# Mutations in a minibinder against NIPSNAP protein

Target, NIPSNAP protein: MRLILALFILSFTSLSYGQLDQRISTMDFVQILNNNKKEVTYYYQNNWKVLRDMAIKKGYIESYQVLETPFNEEQPFEIILITTYANKEQYDQREDHFQELIKEKGALDLLNEKKPGDFRKTLFNREIVRHWETPHKNKR

Starting minibinder: MNFDDLSEEELEELAEEFLKNLSTEEVEKAYIEVIESDDDDDEDLYYRNLKILVKAAARILYLH

Modelled complex:
Amino acid sequence: MRLILALFILSFTSLSYGQLDQRISTMDFVQILNNNKKEVTYYYQNNWKVLRDMAIKKGYIESYQVLETPFNEEQPFEIILITTYANKEQYDQREDHFQELIKEKGALDLLNEKKPGDFRKTLFNREIVRHWETPHKNKR
Amino acid sequence: MNFDDLSEEELEELAEEFLKNLSTEEVEKAYIEVIESDDDDDEDLYYRNLKILVKAAARILYLH
């Protein structure tokens, strides 16, 4: 009887220990248009990142990343924008939260007279990107 | 057609095209009006679609 209960308890603890990472990310895959990398860089550093820094301070998101990749003619995005939410509840509130942050930030900060539509375009995105937790990283 | 039925990618494509015809100041002004108005009480599909489009354009300008 005791050996069977011990095996049962071990089975439950193993299942609980293997639970999924609760984080949800969005990913945007952005093309740089007309050789306007300077305009794109300034734009994301002074607008997109600013809003994400504000979001972290308020506890609205967990983290963010801005990544670059070489130009590819068949899939010509060069920028990947990643916003990571701690859980589904935080993710579900993202529209309201960023609406507030946009109002707080105010006007776009642009390098010159070119508009975002002149120098960048989102080719596609992924709204719900889930994370796989590794066995050796249970906390950060 | 009802823009609520578009995928996120389709809506963003329309919004990118919409942005070609507006200044950032015009989009910012329109966005403030949209977020401060009553949603879903609007009777006119054109107005509903316009609000959806303005919100998508603002997301492109600030978040994408």
């Amino acid at each position: 009887m005791r050996l069977i209960l011990a095996l049962f308890i071990l089975s439950f603890t193993s299942l609980s220990y293997g639970q999924l990472d609760q984080r949800i990310s969005t990913m945007d895959f952005v093309q740089i248009l007309n050789n306007n990398k300077k305009e794109v860089t300034y734009y994301y550093q002074n607008n997109w990142k600013v809003l994400r820094d504000m979001a972290i301070k308020k506890g609205y998101i967990e983290s963010y990343q801005v990544l670059e990749t070489p130009f590819n003619e068949e899939q010509p995005f060069e920028i990947i924008l990643i916003t990571t939410y701690a859980n589904k509840e935080q993710y579900d509130q993202r529209e309201d939260h960023f609406q507030e942050l946009i109002k707080e930030k105010g006007a776009l900060d642009l390098l010159n007279e070119k508009k975002p539509g002149d120098f960048r375009k989102t080719l596609f995105n992924r709204e719900i990107v889930r994370h796989w937790e590794t066995p050796h990283k249970n906390k950060r | 057609m009802n823009f609520d039925d578009l995928s996120e990618e389709e809506l963003e494509e329309l919004a990118e095209e919409f942005l070609k015809n507006l200044s950032t100041e015009e989009v910012e002004k329109a966005y403030i009006e949209v977020i401060e108005s009553d949603d879903d009480d609007d009777e006119d599909l054109y107005y509903r679609n316009l609000k959806i489009l303005v919100k998508a354009a603002a997301r492109i300008l600030y978040l994408h």

All structures and outcomes here were computed, and none was confirmed by experiment.

## Y31F

Predicted affinity for the target rose sharply following Y31F, with the starting design as reference. In the binder's second helix, Tyr31 had rested against target Ile102, whereas Phe31 met both Ile102 and Gln99. Removing the hydroxyl may have let the ring settle more easily against the nonpolar parts of this target helix. Binder Ile32 also gained contact with target Lys103, although a salt bridge to target Arg120 was lost. The mutation was carried forward.

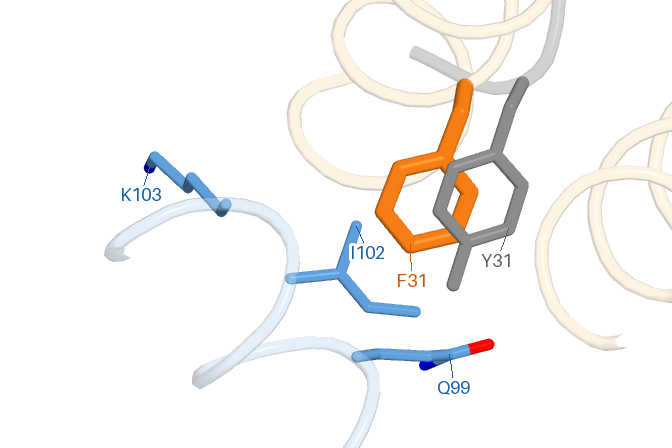
Y31F, with the old side chain in gray, the new one in orange, and target Gln99, Ile102 and Lys103 in blue. Each close-up shows one of several predicted models, with close polar atoms joined by dashes; the description keeps to bonds found in a majority of the models.

## L63F

As a result of L63F, modelled affinity fell steeply. Leu63, in the binder's third helix, had lain against target Phe98 and Ile102. Phenylalanine kept the backbone hydrogen bond to target Trp48 and the contact with Phe98, but exchanged Ile102 for Arg94 and Glu95. The larger ring apparently could not occupy leucine's hydrophobic site and lay among charged residues instead.

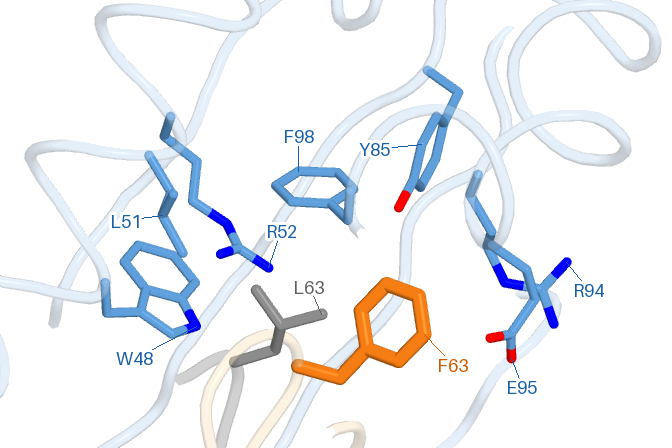
L63F beside target Trp48, Arg94, Glu95 and Phe98.

## I35L

The consequence of I35L was weaker predicted binding. At this position in the binder's second helix, both isomers touched target Gln99 and Lys103, so the contacts did not explain the decline.

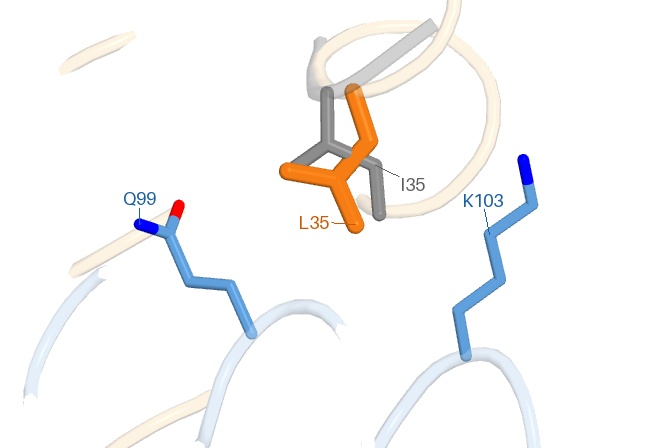
I35L with target Gln99 and Lys103.

## A58L

Per the model, A58L probably impaired recognition severely. Ala58, in the binder's third helix, had only grazed target Ile102, and leucine found no lasting partner. Salt bridges formed elsewhere, but binder Phe31 lost its contact with target Gln99. The added bulk may have disturbed the way the binder's helices fitted together.

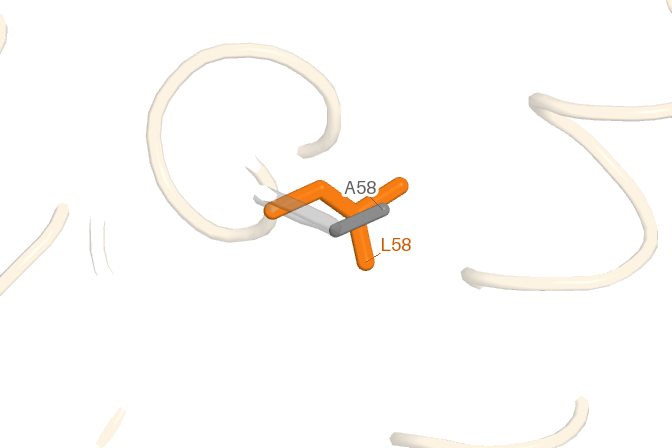
A58L, with no target residue near enough to be shown.

## E12H

When E12H was introduced into the best design so far, computed binding weakened. Glu12, in the binder's first helix, had brushed target Asn125, while histidine leaned against target Thr122. The new contact brought no net benefit, and the reason for the loss was unclear.

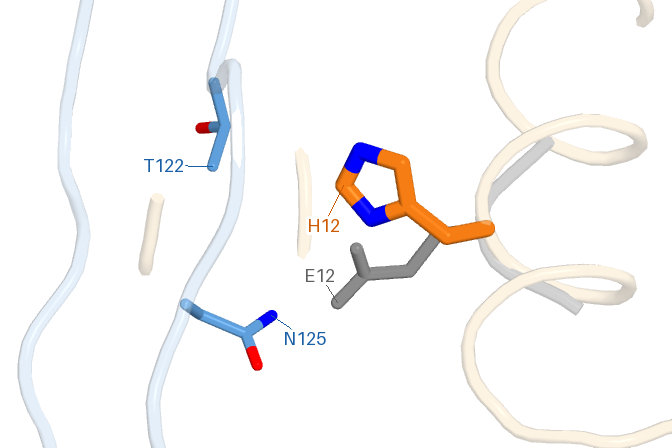
E12H near target Thr122 and Asn125.

## E36Q

Expected affinity decreased following E36Q. From the binder's second helix, Glu36 had lain along target Lys103 and formed a salt bridge with it, but glutamine scarcely reached that lysine. Because the two side chains are similar in size, the missing negative charge was the likely cause.

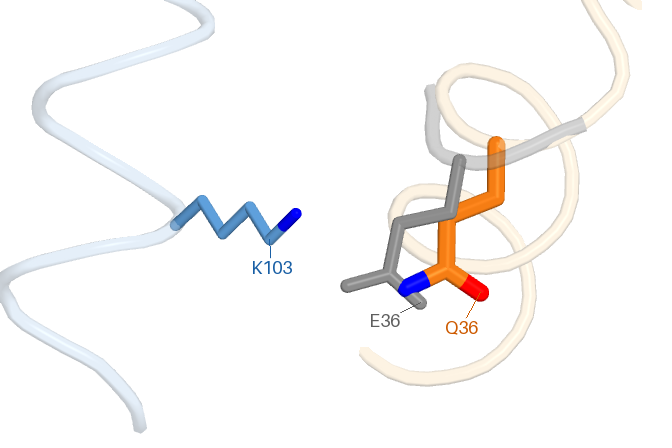
E36Q beside target Lys103.

## L22Y

As a result of L22Y, predicted affinity declined. Leu22, in the loop after the binder's first helix, had made a backbone hydrogen bond to target Lys115, whereas tyrosine made only marginal contact there. The ring may have altered the loop's conformation, which is one way a side chain can affect a backbone bond.

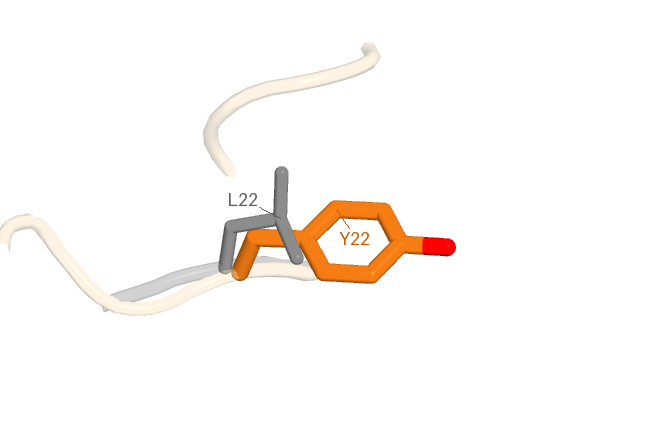
L22Y, with no target residue within drawing range.

## H64L

For H64L, the consequence was much poorer modelled binding. The binder's terminal His64 had hydrogen-bonded to target Asp28 through its side chain, and to target Tyr44 and Arg120 through its backbone. The leucine candidate could not be placed reliably on the target. A purely nonpolar side chain was plausibly a poor neighbor for the aspartate.

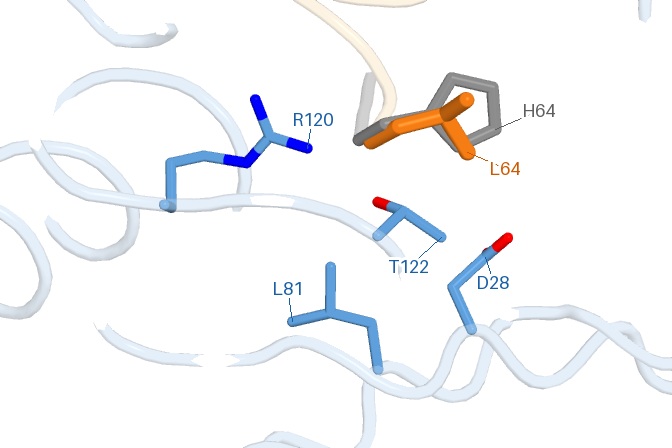
H64L with target Asp28, Leu81, Arg120 and Thr122.

## L61I

The model indicated that L61I probably did great harm to recognition. Leu61, in the binder's third helix, had nestled against target Leu108 and Pro116 while its backbone bonded to target Tyr43. Isoleucine yielded no dependable arrangement of the complex. Since it is similarly hydrophobic but branches closer to the backbone, shape seemed to matter here.

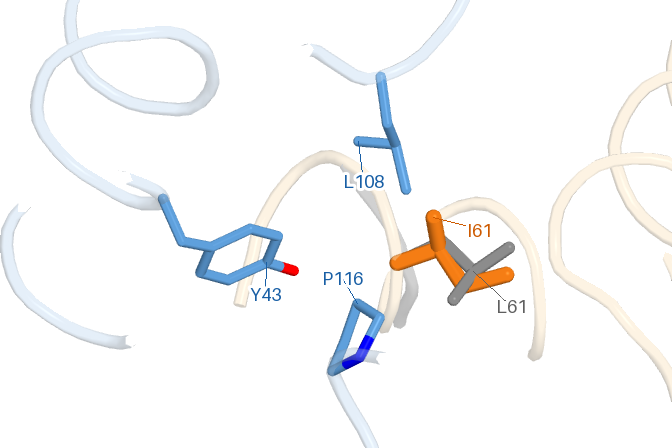
L61I among target Tyr43, Leu108 and Pro116.

## T24F

When T24F entered the best design so far, predicted binding was greatly weakened. Thr24, at the start of the binder's second helix, had touched target Leu108. With phenylalanine, the binder's position became uncertain, perhaps because the site had no room for a large ring.

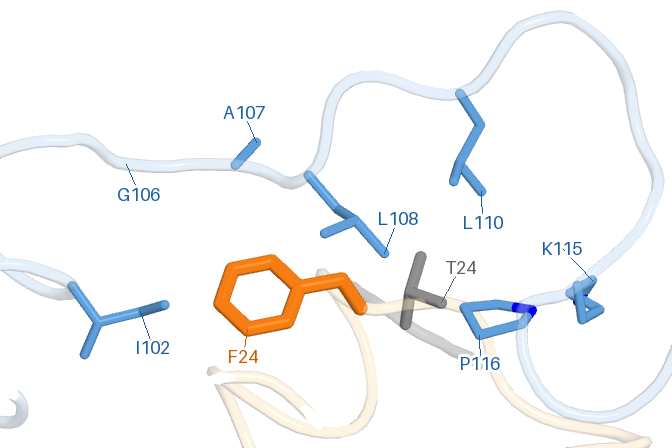
T24F near target Ile102, Leu108, Lys115 and Pro116.

## E12S

Computed affinity dropped following E12S. The binder's faint contact with target Asn125 disappeared, and serine made no stable replacement. The binder shifted, gaining salt bridges to target Arg120 and Lys121 but losing backbone hydrogen bonds to target Lys115. As histidine had also fared worse, glutamate may have contributed indirectly, for instance by stabilizing the first helix.

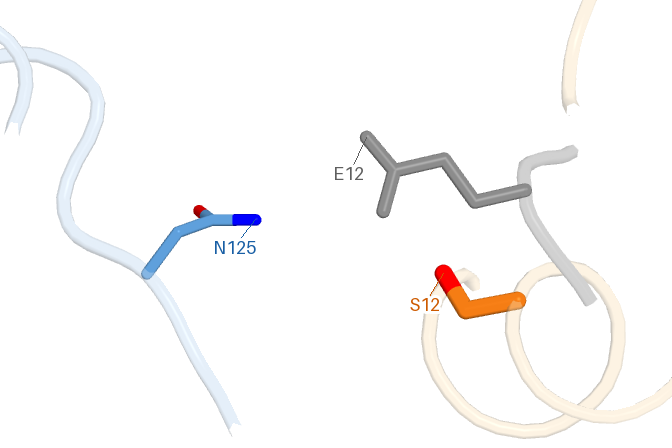
E12S beside target Asn125.

## T24P

As a result of T24P, predicted affinity increased. Proline gave up threonine's contact with target Leu108 and had no persistent partner of its own. The binder instead repositioned, bringing its Phe3 against target Gln99 and its Asn21 against target Pro116, while losing backbone hydrogen bonds to target Lys115.

Proline restricts the backbone and is often well tolerated at the start of a helix. It may therefore have favored a new orientation without the bulk of phenylalanine. The mutation was retained, making T24P+Y31F the best design so far.

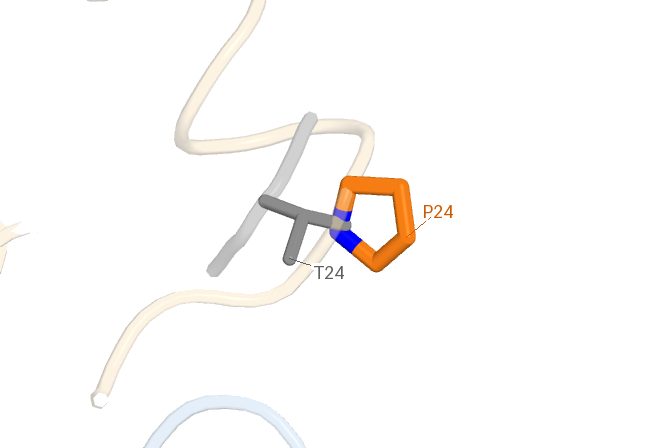
T24P, with the old binder overlaid on the new pose and no target residue close enough to draw.

## E8K

The effect of E8K was an improvement in modelled binding. Neither glutamate nor lysine held a lasting target contact from this position in the first helix. Elsewhere, binder Asn2 gained a hydrogen bond to target Asp96, and the backbone of binder Phe3 bonded to target Gln99, while binder Tyr62 and Leu63 lost hydrogen bonds. The charge reversal may have acted indirectly, helping the binder's acidic N-terminal segment settle against the target. It was carried forward with T24P+Y31F.

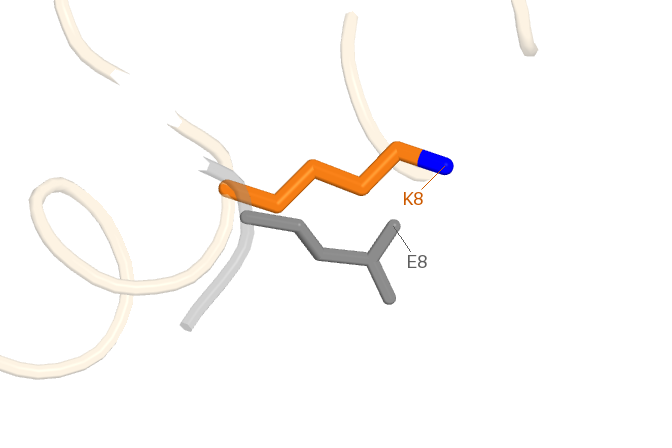
E8K, with no target residue near enough to appear.

## H64R

Per the model, H64R probably left recognition intact. Arginine lost histidine's hydrogen bond to target Asp28 but stayed against that residue, kept the backbone bond to target Thr122 and added a salt bridge with target Glu127. Unlike leucine, it offered polar interactions that may have offset the loss. The mutation was not adopted.

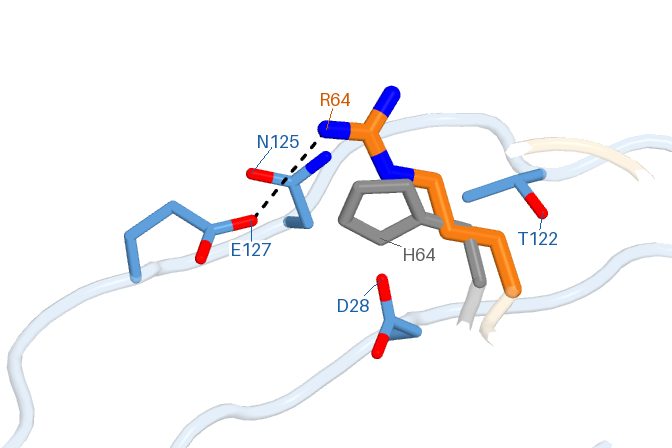
H64R with target Asp28, Thr122, Asn125 and Glu127.

## E28L

When E28L was introduced, expected binding was essentially unchanged. Glu28, in the binder's second helix, had bonded to the target's backbone in earlier designs, but had no stable contact in the best design so far. Leucine made none either, which was consistent with the neutral result, and glutamate was kept.

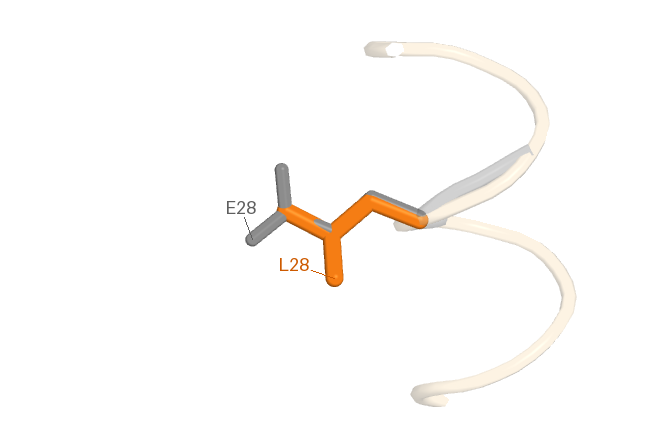
E28L, with no target residue close enough to be included.

## L22H

Predicted affinity decreased following L22H, relative to the best design so far. In the binder's loop, a glancing contact with target Gly117 gave way to an equally slight one with target Lys115. The binder moved, and its Lys8 paired with target Glu127, but its Asn2 lost hold of target Asp96, Gln99 and Lys103. Together with the tyrosine result, this suggested that leucine helped to shape the loop.

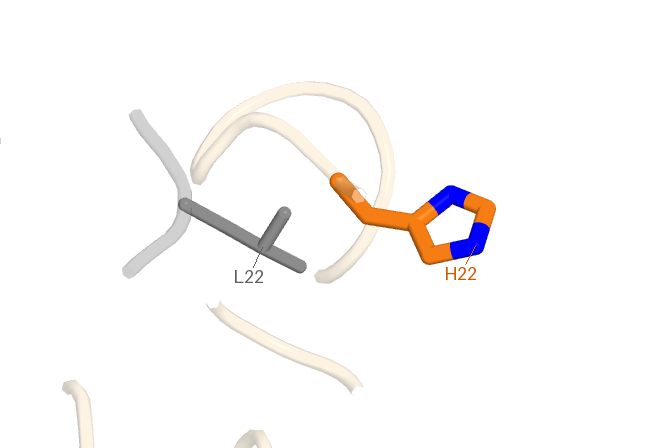
L22H, with the old binder superimposed on the new pose and no target residue within drawing range.

## H64Q

With H64Q, computed affinity held. Glutamine remained against target Asp28 without histidine's hydrogen bond, and its backbone bonded to target Tyr44 instead of Thr122. Binder Tyr62 regained hydrogen bonds to the backbone of target Gly106 and Leu108 but lost one to Arg52. These exchanges appeared to balance, and histidine stayed.

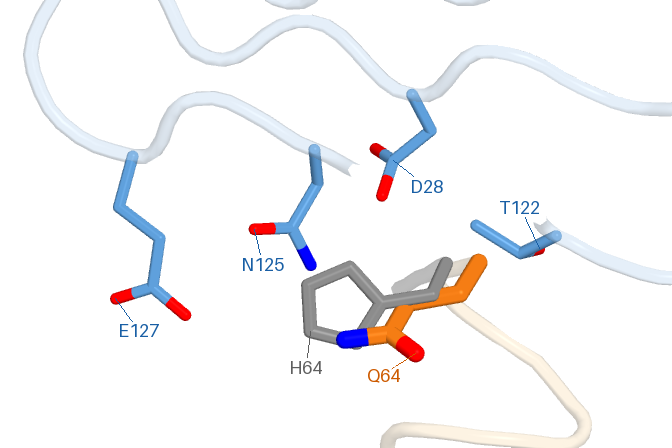
H64Q with target Asp28, Thr122, Asn125 and Glu127.

## E8K+T24P+Y31F and the target's preferences

The best design overall carried E8K+T24P+Y31F. It was predicted to bind far better than the starting design, and its interface was modelled with confidence.

Final sequence: MNFDDLSKEELEELAEEFLKNLSPEEVEKAFIEVIESDDDDDEDLYYRNLKILVKAAARILYLH

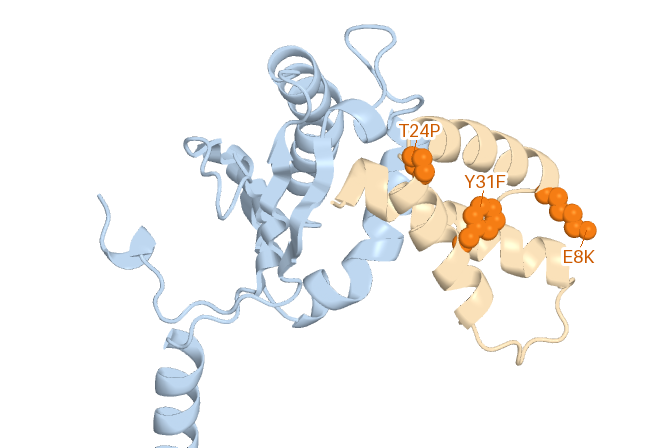
The final complex, with the target in pale blue, the binder in pale orange and the side chains changed by E8K+T24P+Y31F as orange spheres.

The predictions favored a closely fitted hydrophobic patch at the end of the binder's third helix. Leu61 met target Leu108 and Pro116, Tyr62 met target Leu51, Ile102 and Leu108, and Leu63 met target Phe98. Beside this patch, position 64 suited a polar side chain facing target Asp28, with histidine, arginine and glutamine performing about equally.

Around that core, binder Asn2 and Phe3 engaged the target helix bearing Gln99 and Lys103. Binder Glu25, Glu26 and Arg59 formed salt bridges with target Lys121, Arg120 and Glu95, respectively, although none of these binder residues was tested by mutation. The predictions also preferred phenylalanine at binder position 31, proline at 24 and lysine at 8, even though none made a steady target contact in the final complex.

In the designs where they were tried, the predictions disfavored added bulk at binder positions 24, 58 and 63, isomer swaps at 35 and 61, and leucine at 64. They likewise argued against aromatic rings at 22, histidine or serine at 12, and loss of the negative charge at 36.